The target is a cytotoxin from Selenomonadales, or possibly one domain of it: MPKISRSDKFIKELRKLVGKGVLTIEQVEKFLRLIEENPRHPSLRIKKIQGTADIFEASVNMSVRVSFQYIKPDTVYLRNIGEHDMTLKRP

The starting binder is a nanobody: QVQLVESGGGSVQAGGSLRLSCVASGDNIFYRLMGWFRQAPGKEREGVAALRPLSDRTYYADSVKGRFTVSLDNAKNTVYLQMNSLKPEDTALYYCAAGRPGAKSGLLTEEYAYWGQGTQVTVSA

A model of the two together, with the target as the first chain:
């Protein structure tokens, strides 16, 4: 299974979204389990972000997205989490 | 799956301190509910302390509040239990545990899927 790491910015953004009520910790935990165990699950809607070489986007819920990249040899690096427009602007 | 290895147990006199460590391997713990449980001879396993790393939310049994502190070092994939002002009734086998996906309560045994083998803490009067 991949190692999962994250930016400090990711944690700050996550806490803000939880405070707004648009994201729950349980949703993030389910999302991360899927990334580890079943990354092809349709609910993740993983796609490469246009204009980047190696940054991808996935869905946590209907409105919240995570941008991430793969770092060799075995790490998924979580960059940003935000409502869907924000992750496209700052992948 | 997740492998959890506890250490730091031992014998101490009442009023003393110990710090337990739980090193996790095979899975990432930064997003899992992590808990400490204990079981004294002839008693049921009981929740002691727990931490949700993503929110830094902590949970403590009433019997240990103010004396025990749970914490996490993400870089070392390690959960700690700092135990201060130890009492003879704290004597038990202490277990580290990792939560099931979607776990909601921090101190209920049924919310945990992965368990260490335990480290003994003995507090003499």
């Amino acid at each position: 299974m991949p190692k999962i790491s994250r930016s400090d910015k990711f944690i700050k953004e996550l806490r803000k979204l939880v405070g707004k009520g648009v994201l729950t910790i349980e949703q993030v935990e389910k999302f991360l389990r899927l990334i580890e165990e079943n990354p092809r699950h349709p609910s993740l809607r993983i796609k490469k972000i246009q204009g980047t070489a190696d940054i991808f986007e996935a869905s946590v819920n209907m409105s919240v997205r995570v941008s991430f990249q793969y770092i060799k040899p075995d790490t998924v690096y979580l960059r940003n989490i935000g409502e869907h427009d924000m992750t496209l602007k700052r992948p | 799956q997740v492998q959890l290895v506890e250490s730091g147990g031992g014998s101490v006199q009442a009023g003393g301190s110990l710090r337990l460590s739980c090193v996790a391997s095979g899975d990432n713990i930064f997003y899992r509910l992590m808990g400490w449980f204990r079981q004294a001879p002839g008693k049921e396993r009981e929740g002691v302390a727990a931490l949700r790393p993503l929110s830094d939310r902590t949970y403590y049994a009433d019997s240990v509040k103010g004396r025990f502190t749970v914490s996490l070092d993400n870089a070392k994939n390690t959960v700690y239990l700092q135990m201060n002002s130890l009492k003879p009734e704290d004597t038990a086998l202490y277990y580290c545990a990792a939560g099931r996906p979607g776990a909601k309560s921090g101190l209920l045994t049924e919310e945990y899927a992965y368990w260490g083998q335990g480290t003994q803490v003995t507090v003499s009067a």

Both chains are numbered sequentially, without an antibody numbering scheme. The site spans a target strand carrying Ile4 and Arg6 and a helical surface where hydrophobic Ile25 and Leu32 lie among acidic Glu29 and Glu36. The binder reaches it with CDR1 (Asp27, Asn28, Phe30, Tyr31), CDR2 (Arg52, Leu54, Ser55) and CDR3 (Pro101).

All structures and binding changes here are computed predictions, not measurements. Each variant is built on the current lead, the best design so far, and compared with it.

## Variant 1

Swapping in Gly26Tyr, Asp27Glu and Asp56Ser is predicted to leave binding about equally good, so the lead stays. Tyr26 only grazes the target's Met1, while Ser56 gains a hydrogen bond to its Arg15. Asp27 sits near the target's Glu36, and Glu27 keeps that like-charge pairing while also approaching Glu37. Any repulsion there probably persists.

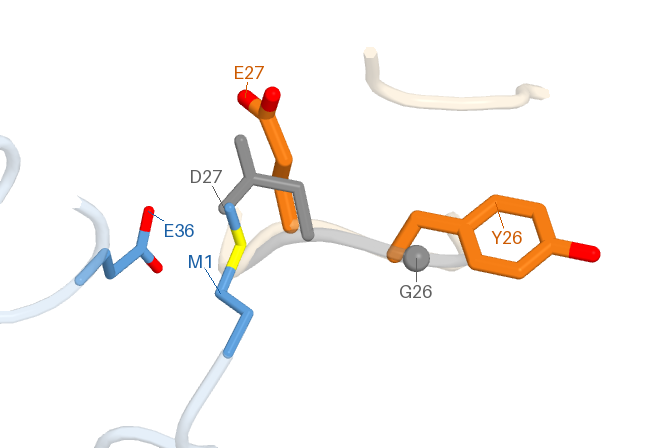
Asp27Glu and Gly26Tyr with target Met1 and Glu36; in close-ups, old side chains are gray, new ones orange and target residues blue. Throughout, dashed lines are the polar contacts of just the one model drawn; the description keeps to bonds found in a majority of the models.

## Variant 2

Once Phe30Leu and Ala103Gly are made, the binder is expected to grip more loosely than the current lead. Phe30 rests against the target's Arg6 and Leu32, whereas Ala103 has no stable contact. Losing the ring is the likelier cause, but the variant has no reliable pose to check.

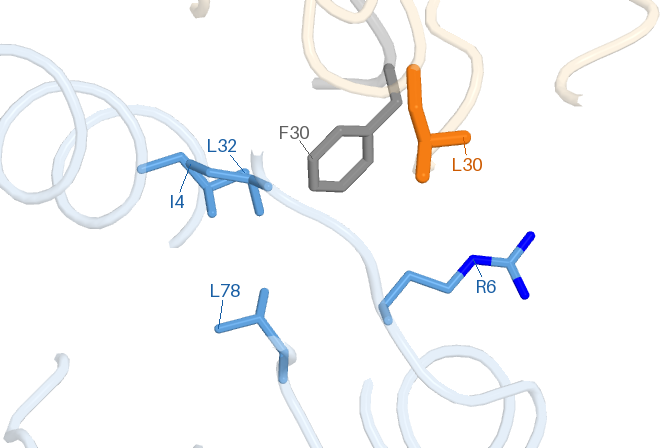
Phe30Leu with target Ile4, Arg6, Leu32 and Leu78.

## Variant 3

The Asn28Val and Tyr31Met variant is predicted to lower affinity. In the lead, Asn28 hydrogen-bonds to the backbone of target Ile4, and Tyr31 touches target Leu32 and hydrogen-bonds to Glu36. Neither new side chain can donate those bonds, though the pose is too uncertain to show what happens instead.

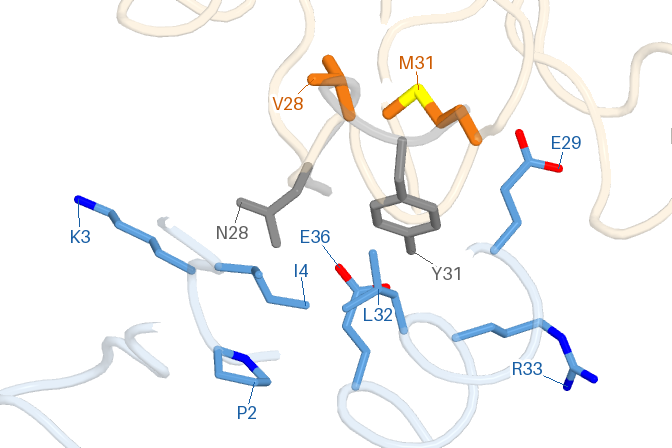
Tyr31Met and Asn28Val laid onto the earlier pose, with target Ile4, Leu32 and Glu36.

## Variant 4

Modeled next are Phe30Leu and Tyr31Leu, which appear to impair binding. Both CDR1 rings that lean on the target's Leu32 become smaller aliphatic groups, and the hydroxyl that reaches its Glu36 disappears. No dependable pose emerges, and the two effects cannot be separated.

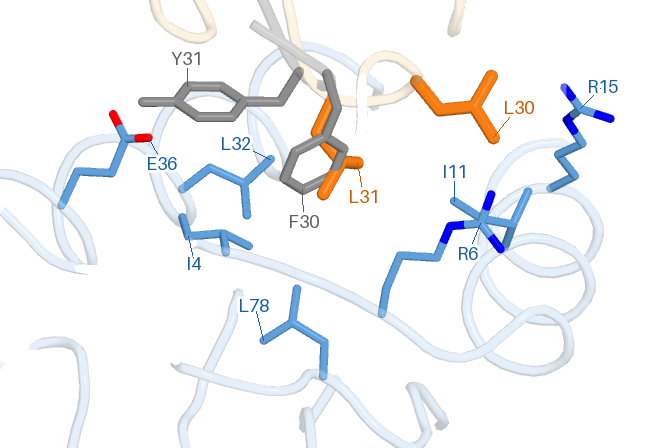
Tyr31Leu and Phe30Leu with target Arg6, Leu32 and Glu36.

## Variant 5

Swapping in Asn28Trp, Phe30Ile and Ala103Tyr gives a weaker predicted binder. A bulky indole replaces the amide bonded to the target's Ile4 backbone, and the ring against its Arg6 and Leu32 is lost. Tyr103 adds bulk at a position with no steady contact. Without a trustworthy pose, poor fit is only a guess.

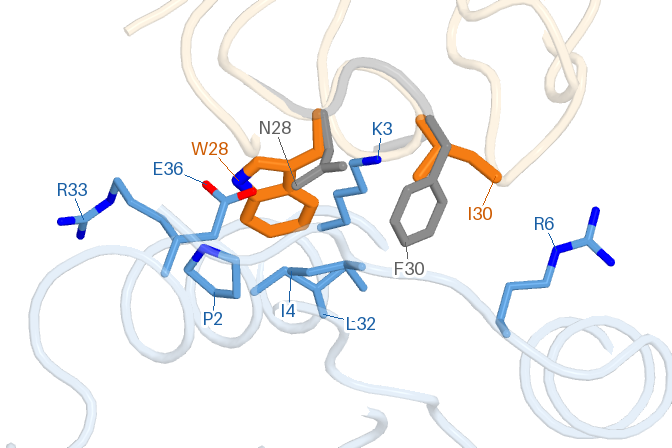
Asn28Trp and Phe30Ile laid onto the earlier pose, with target Ile4, Arg6 and Leu32.

## Variant 6

With Tyr31Val, Arg32Asp and Arg52Tyr in place, the expected grip is looser. The binder gives up Tyr31's hydrogen bond and Arg52's salt bridge to target Glu29, while Arg32, which brushes target Glu36, turns negative. That plausibly suits an acidic surface poorly, although the new pose is unresolved.

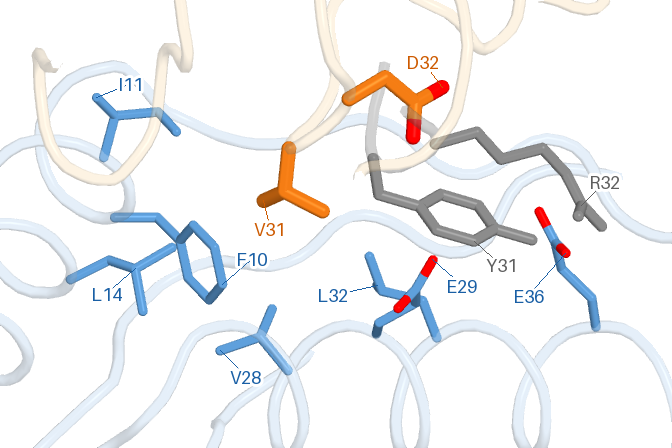
Tyr31Val and Arg32Asp with target Glu29, Leu32 and Glu36.

## Variant 7

The Tyr31Asn and Gly102Asp variant is computed to be affinity-lowering. Asparagine offers the target's Leu32 less surface than tyrosine does, and Asp102 puts an acid where glycine skims the target's Glu29. Either could hurt, and no reliable pose distinguishes them.

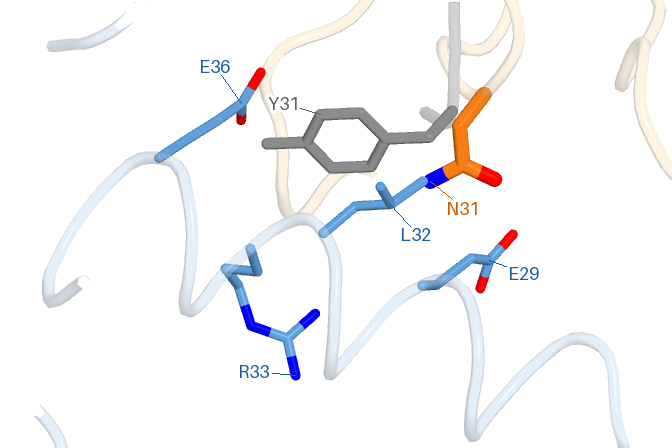
Tyr31Asn with target Glu29, Leu32, Arg33 and Glu36.

## Variant 8

Here the model carries Asp27Asn and Pro101Leu, which appear to enhance binding, making this the current lead. Asn27 trades the like-charge pairing with target Glu36 for a hydrogen bond, and also bonds to the backbone of target Pro2 and Ile4. An amide can donate hydrogen bonds where a carboxylate cannot, which may explain much of the gain.

Leu101 could contribute too, keeping proline's contact with target Arg33 and adding Glu29. The binder's Phe30 also picks up target Ser5.

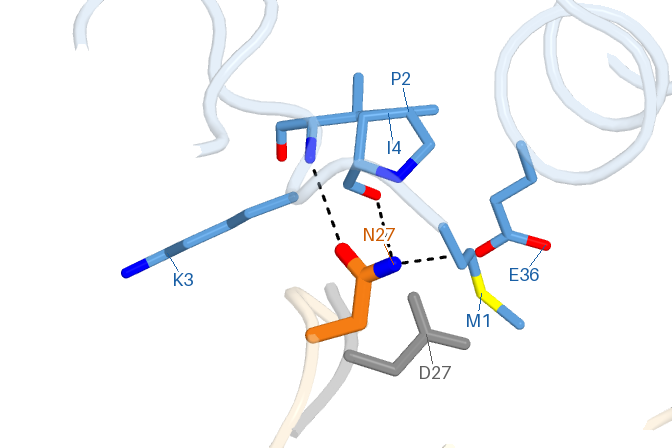
Asp27Asn with the old binder laid onto the new pose, beside target Pro2, Ile4 and Glu36.

## Variant 9

Swapping in Phe30Leu and Tyr31Asn should weaken binding, according to the prediction. Phe30 now covers target Ile4, Ser5, Arg6 and Ile11, but Leu30 keeps only Arg6. Asn31 touches target Glu29 and Leu32 but loses tyrosine's hold on Ile4 and Glu36. The binder's Asn28 hydrogen bond and Arg32's salt bridge to target Glu36 also go. A new contact between binder Leu54 and target Leu32 apparently cannot compensate.

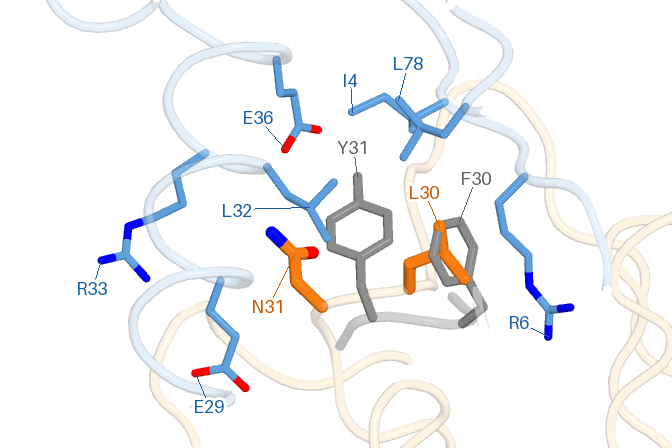
Phe30Leu and Tyr31Asn with target Ile4, Arg6, Leu32 and Glu36.

## Variant 10

Once Tyr31Phe and Arg52His are made, the predicted grip is far looser. Phenylalanine lacks the hydroxyl that bonds to target Glu36, and histidine, shorter and mostly neutral, is a poor substitute in the salt bridge to target Glu29. Losing both polar links may matter, but the pose is uncertain.

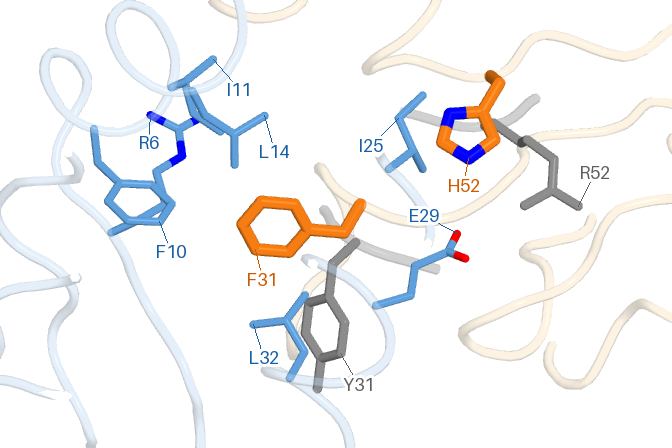
Tyr31Phe and Arg52His with target Ile25, Glu29 and Leu32.

## Variant 11

The Arg32Tyr and Leu101Ile variant is predicted to lower affinity sharply. Tyrosine cannot keep Arg32's salt bridge to target Glu36, and isoleucine branches closer to the backbone than the leucine lying against target Glu29 and Arg33. With no credible pose, neither can be singled out.

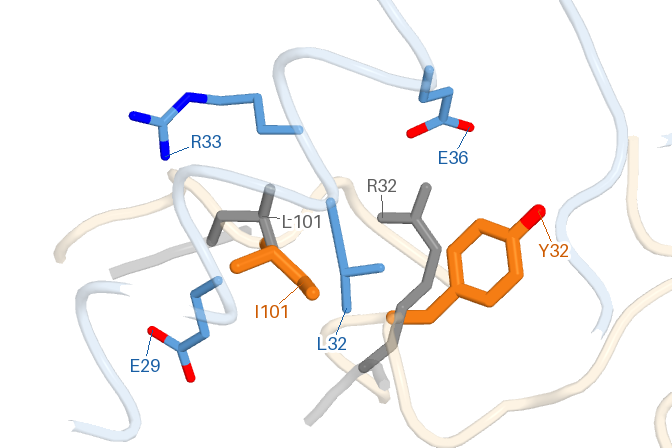
Leu101Ile and Arg32Tyr with target Glu29, Arg33 and Glu36.

## Variant 12

Modeled in this case are Tyr31Leu and Arg100Lys, which appear to strengthen binding and are carried forward. The pose shifts. Where Tyr31 meets target Ile4, Leu32 and Glu36, Leu31 settles against Ile25, Val28 and Glu29, a largely hydrophobic patch suited to leucine. Binder Phe30 leaves target Ile4 and Ser5 and gains Phe10, while binder Asn28 moves its hydrogen bond to target Glu29.

Neither residue at position 100 makes a steady contact, so Leu31 is the likelier contributor. Tyr31Leu also appears in variant 4, alongside Phe30Leu and before Asn27 and Leu101, so its value probably depends on context.

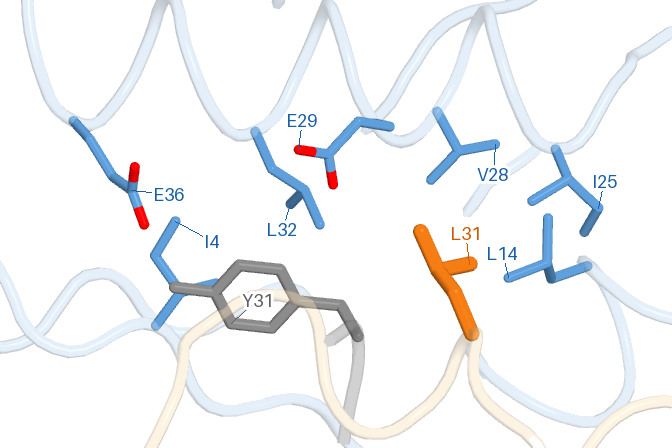
Tyr31Leu with target Ile4, Ile25, Val28, Glu29 and Glu36.

## Variant 13

Swapping in Phe30Gln and Leu54Ile leaves predicted binding about the same, and the lead stays. Phe30 nestles among target Arg6, Phe10, Ile11, Leu14 and Leu32, whereas Gln30, in a different pose, touches only Ile11. Ile54 keeps leucine's contact with target Leu14 and adds Val18 and Ile25. Extra CDR2 packing may offset the missing ring.

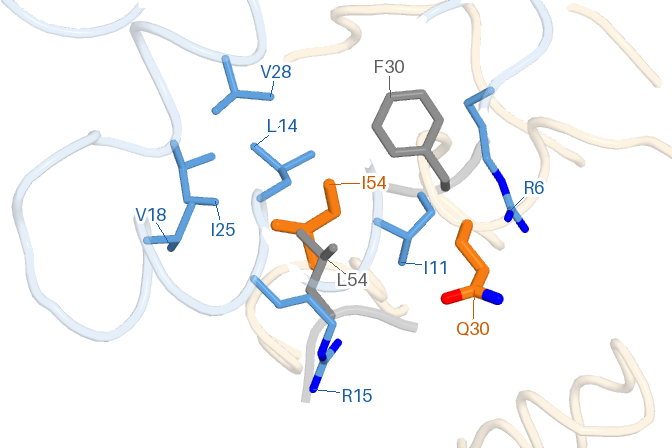
Phe30Gln and Leu54Ile with target Ile11, Leu14, Val18 and Ile25.

## Variant 14

Once Gly26Leu, Leu33Pro and Ser55Ala are made, the binder is expected to grip far more tightly, and it becomes the current lead. None of the new residues touches the target steadily, and Ser55's faint contact with target Arg15 disappears, so direct contacts do not explain the gain.

Elsewhere, binder Asn27 adds a backbone hydrogen bond to target Arg6, Phe30 reaches target Val28, and Asp56 lies against target Arg15. Replacing a glycine and introducing a proline can both restrict a backbone, so CDR1 may be better held in shape, though no substitution is tested alone.

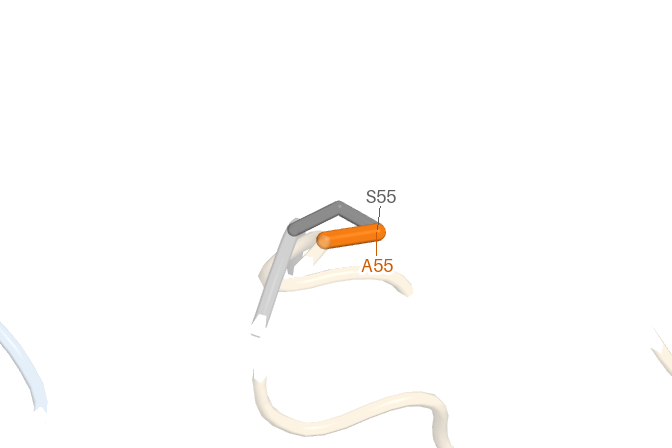
Ser55Ala, with no target residue close enough to be drawn.

## Variant 15

The Asn27Phe and Phe30Asp variant is computed to reduce affinity. In a changed pose, Phe27 merely grazes target Ile4, losing asparagine's hydrogen bonds to the Pro2 and Ile4 backbone, Arg6 and Glu36. Asp30 forms a salt bridge with target Arg6 and keeps Ile11, but leaves the other hydrophobic residues. The new charge pair seems too little to repay those losses.

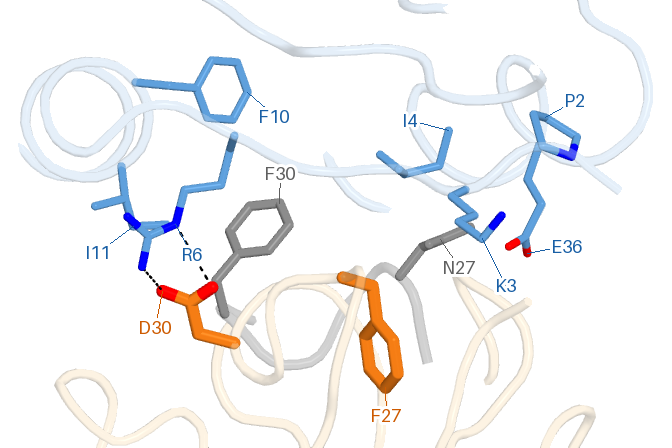
Phe30Asp and Asn27Phe with target Ile4, Arg6, Ile11 and Glu36.

## Variant 16

This model combines Asn27Asp, Leu31Phe and Leu101Pro, which appear to impair binding severely. The pose changes, and Asp27 keeps only a contact with target Lys3 and a bond to the Ile4 backbone. Phe31 leaves target Ile25, Val28 and Glu29 for Ile4, Arg6, Phe10, Leu32 and Leu78, much of it Phe30's territory in the lead. Pro101 moves from target Glu29 to Ile4 and Glu36. The new packing presumably fails to replace the old arrangement.

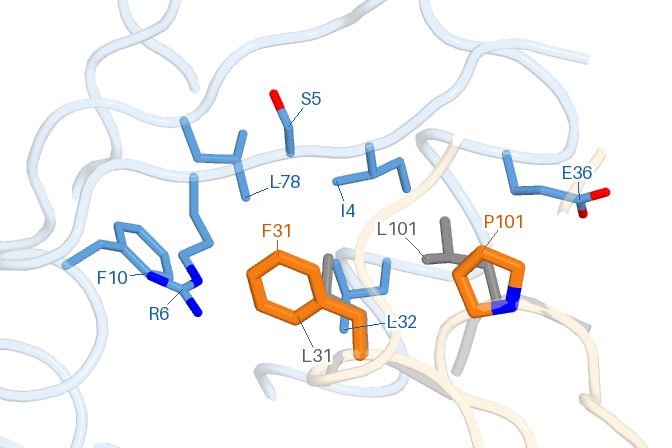
Leu31Phe and Leu101Pro with the old binder laid onto the new pose, beside target Ile4, Phe10 and Glu36.

## What the predictions favor

The best design overall is variant 14: QVQLVESGGGSVQAGGSLRLSCVASLNNIFLRPMGWFRQAPGKEREGVAALRPLADRTYYADSVKGRFTVSLDNAKNTVYLQMNSLKPEDTALYYCAAGKLGAKSGLLTEEYAYWGQGTQVTVSA

It carries Gly26Leu, Asp27Asn, Tyr31Leu, Leu33Pro, Ser55Ala, Arg100Lys and Pro101Leu. Its modeled interface is confident, and it is predicted to bind far better than the start.

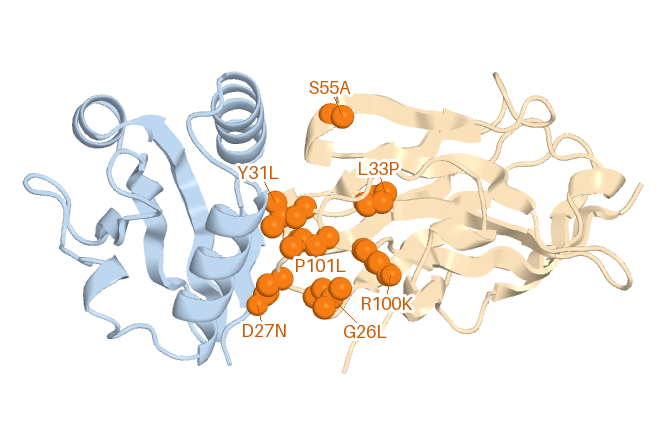
The whole final complex, with the target pale blue, the binder pale orange and side chains that differ from the start as orange spheres.

The predictions favor a neutral hydrogen-bonding amide at binder position 27, linking the target's N-terminal backbone and Glu36. They favor phenylalanine at 30, against target Phe10, Ile11, Leu14, Val28 and Leu32, although glutamine is tolerated alongside Ile54. Aliphatic side chains suit position 31, against target Ile25 and Val28, and position 54, against Leu14 and Ile25.

Around this core, binder Leu101 rests on target Glu29, and binder Asp56 forms a salt bridge with target Arg15. The framework helps too, with Asn74 hydrogen-bonding to target Arg6 and Asp8, and Asn77 to Arg6. Leu26, Pro33 and Ala55 are best kept together, as their benefit seems indirect.

Since every variant combines substitutions, the warnings are inferences: avoid acids facing the target's Glu29 or Glu36, a bulky ring at binder position 27, and giving up Phe30's packing without replacing it elsewhere.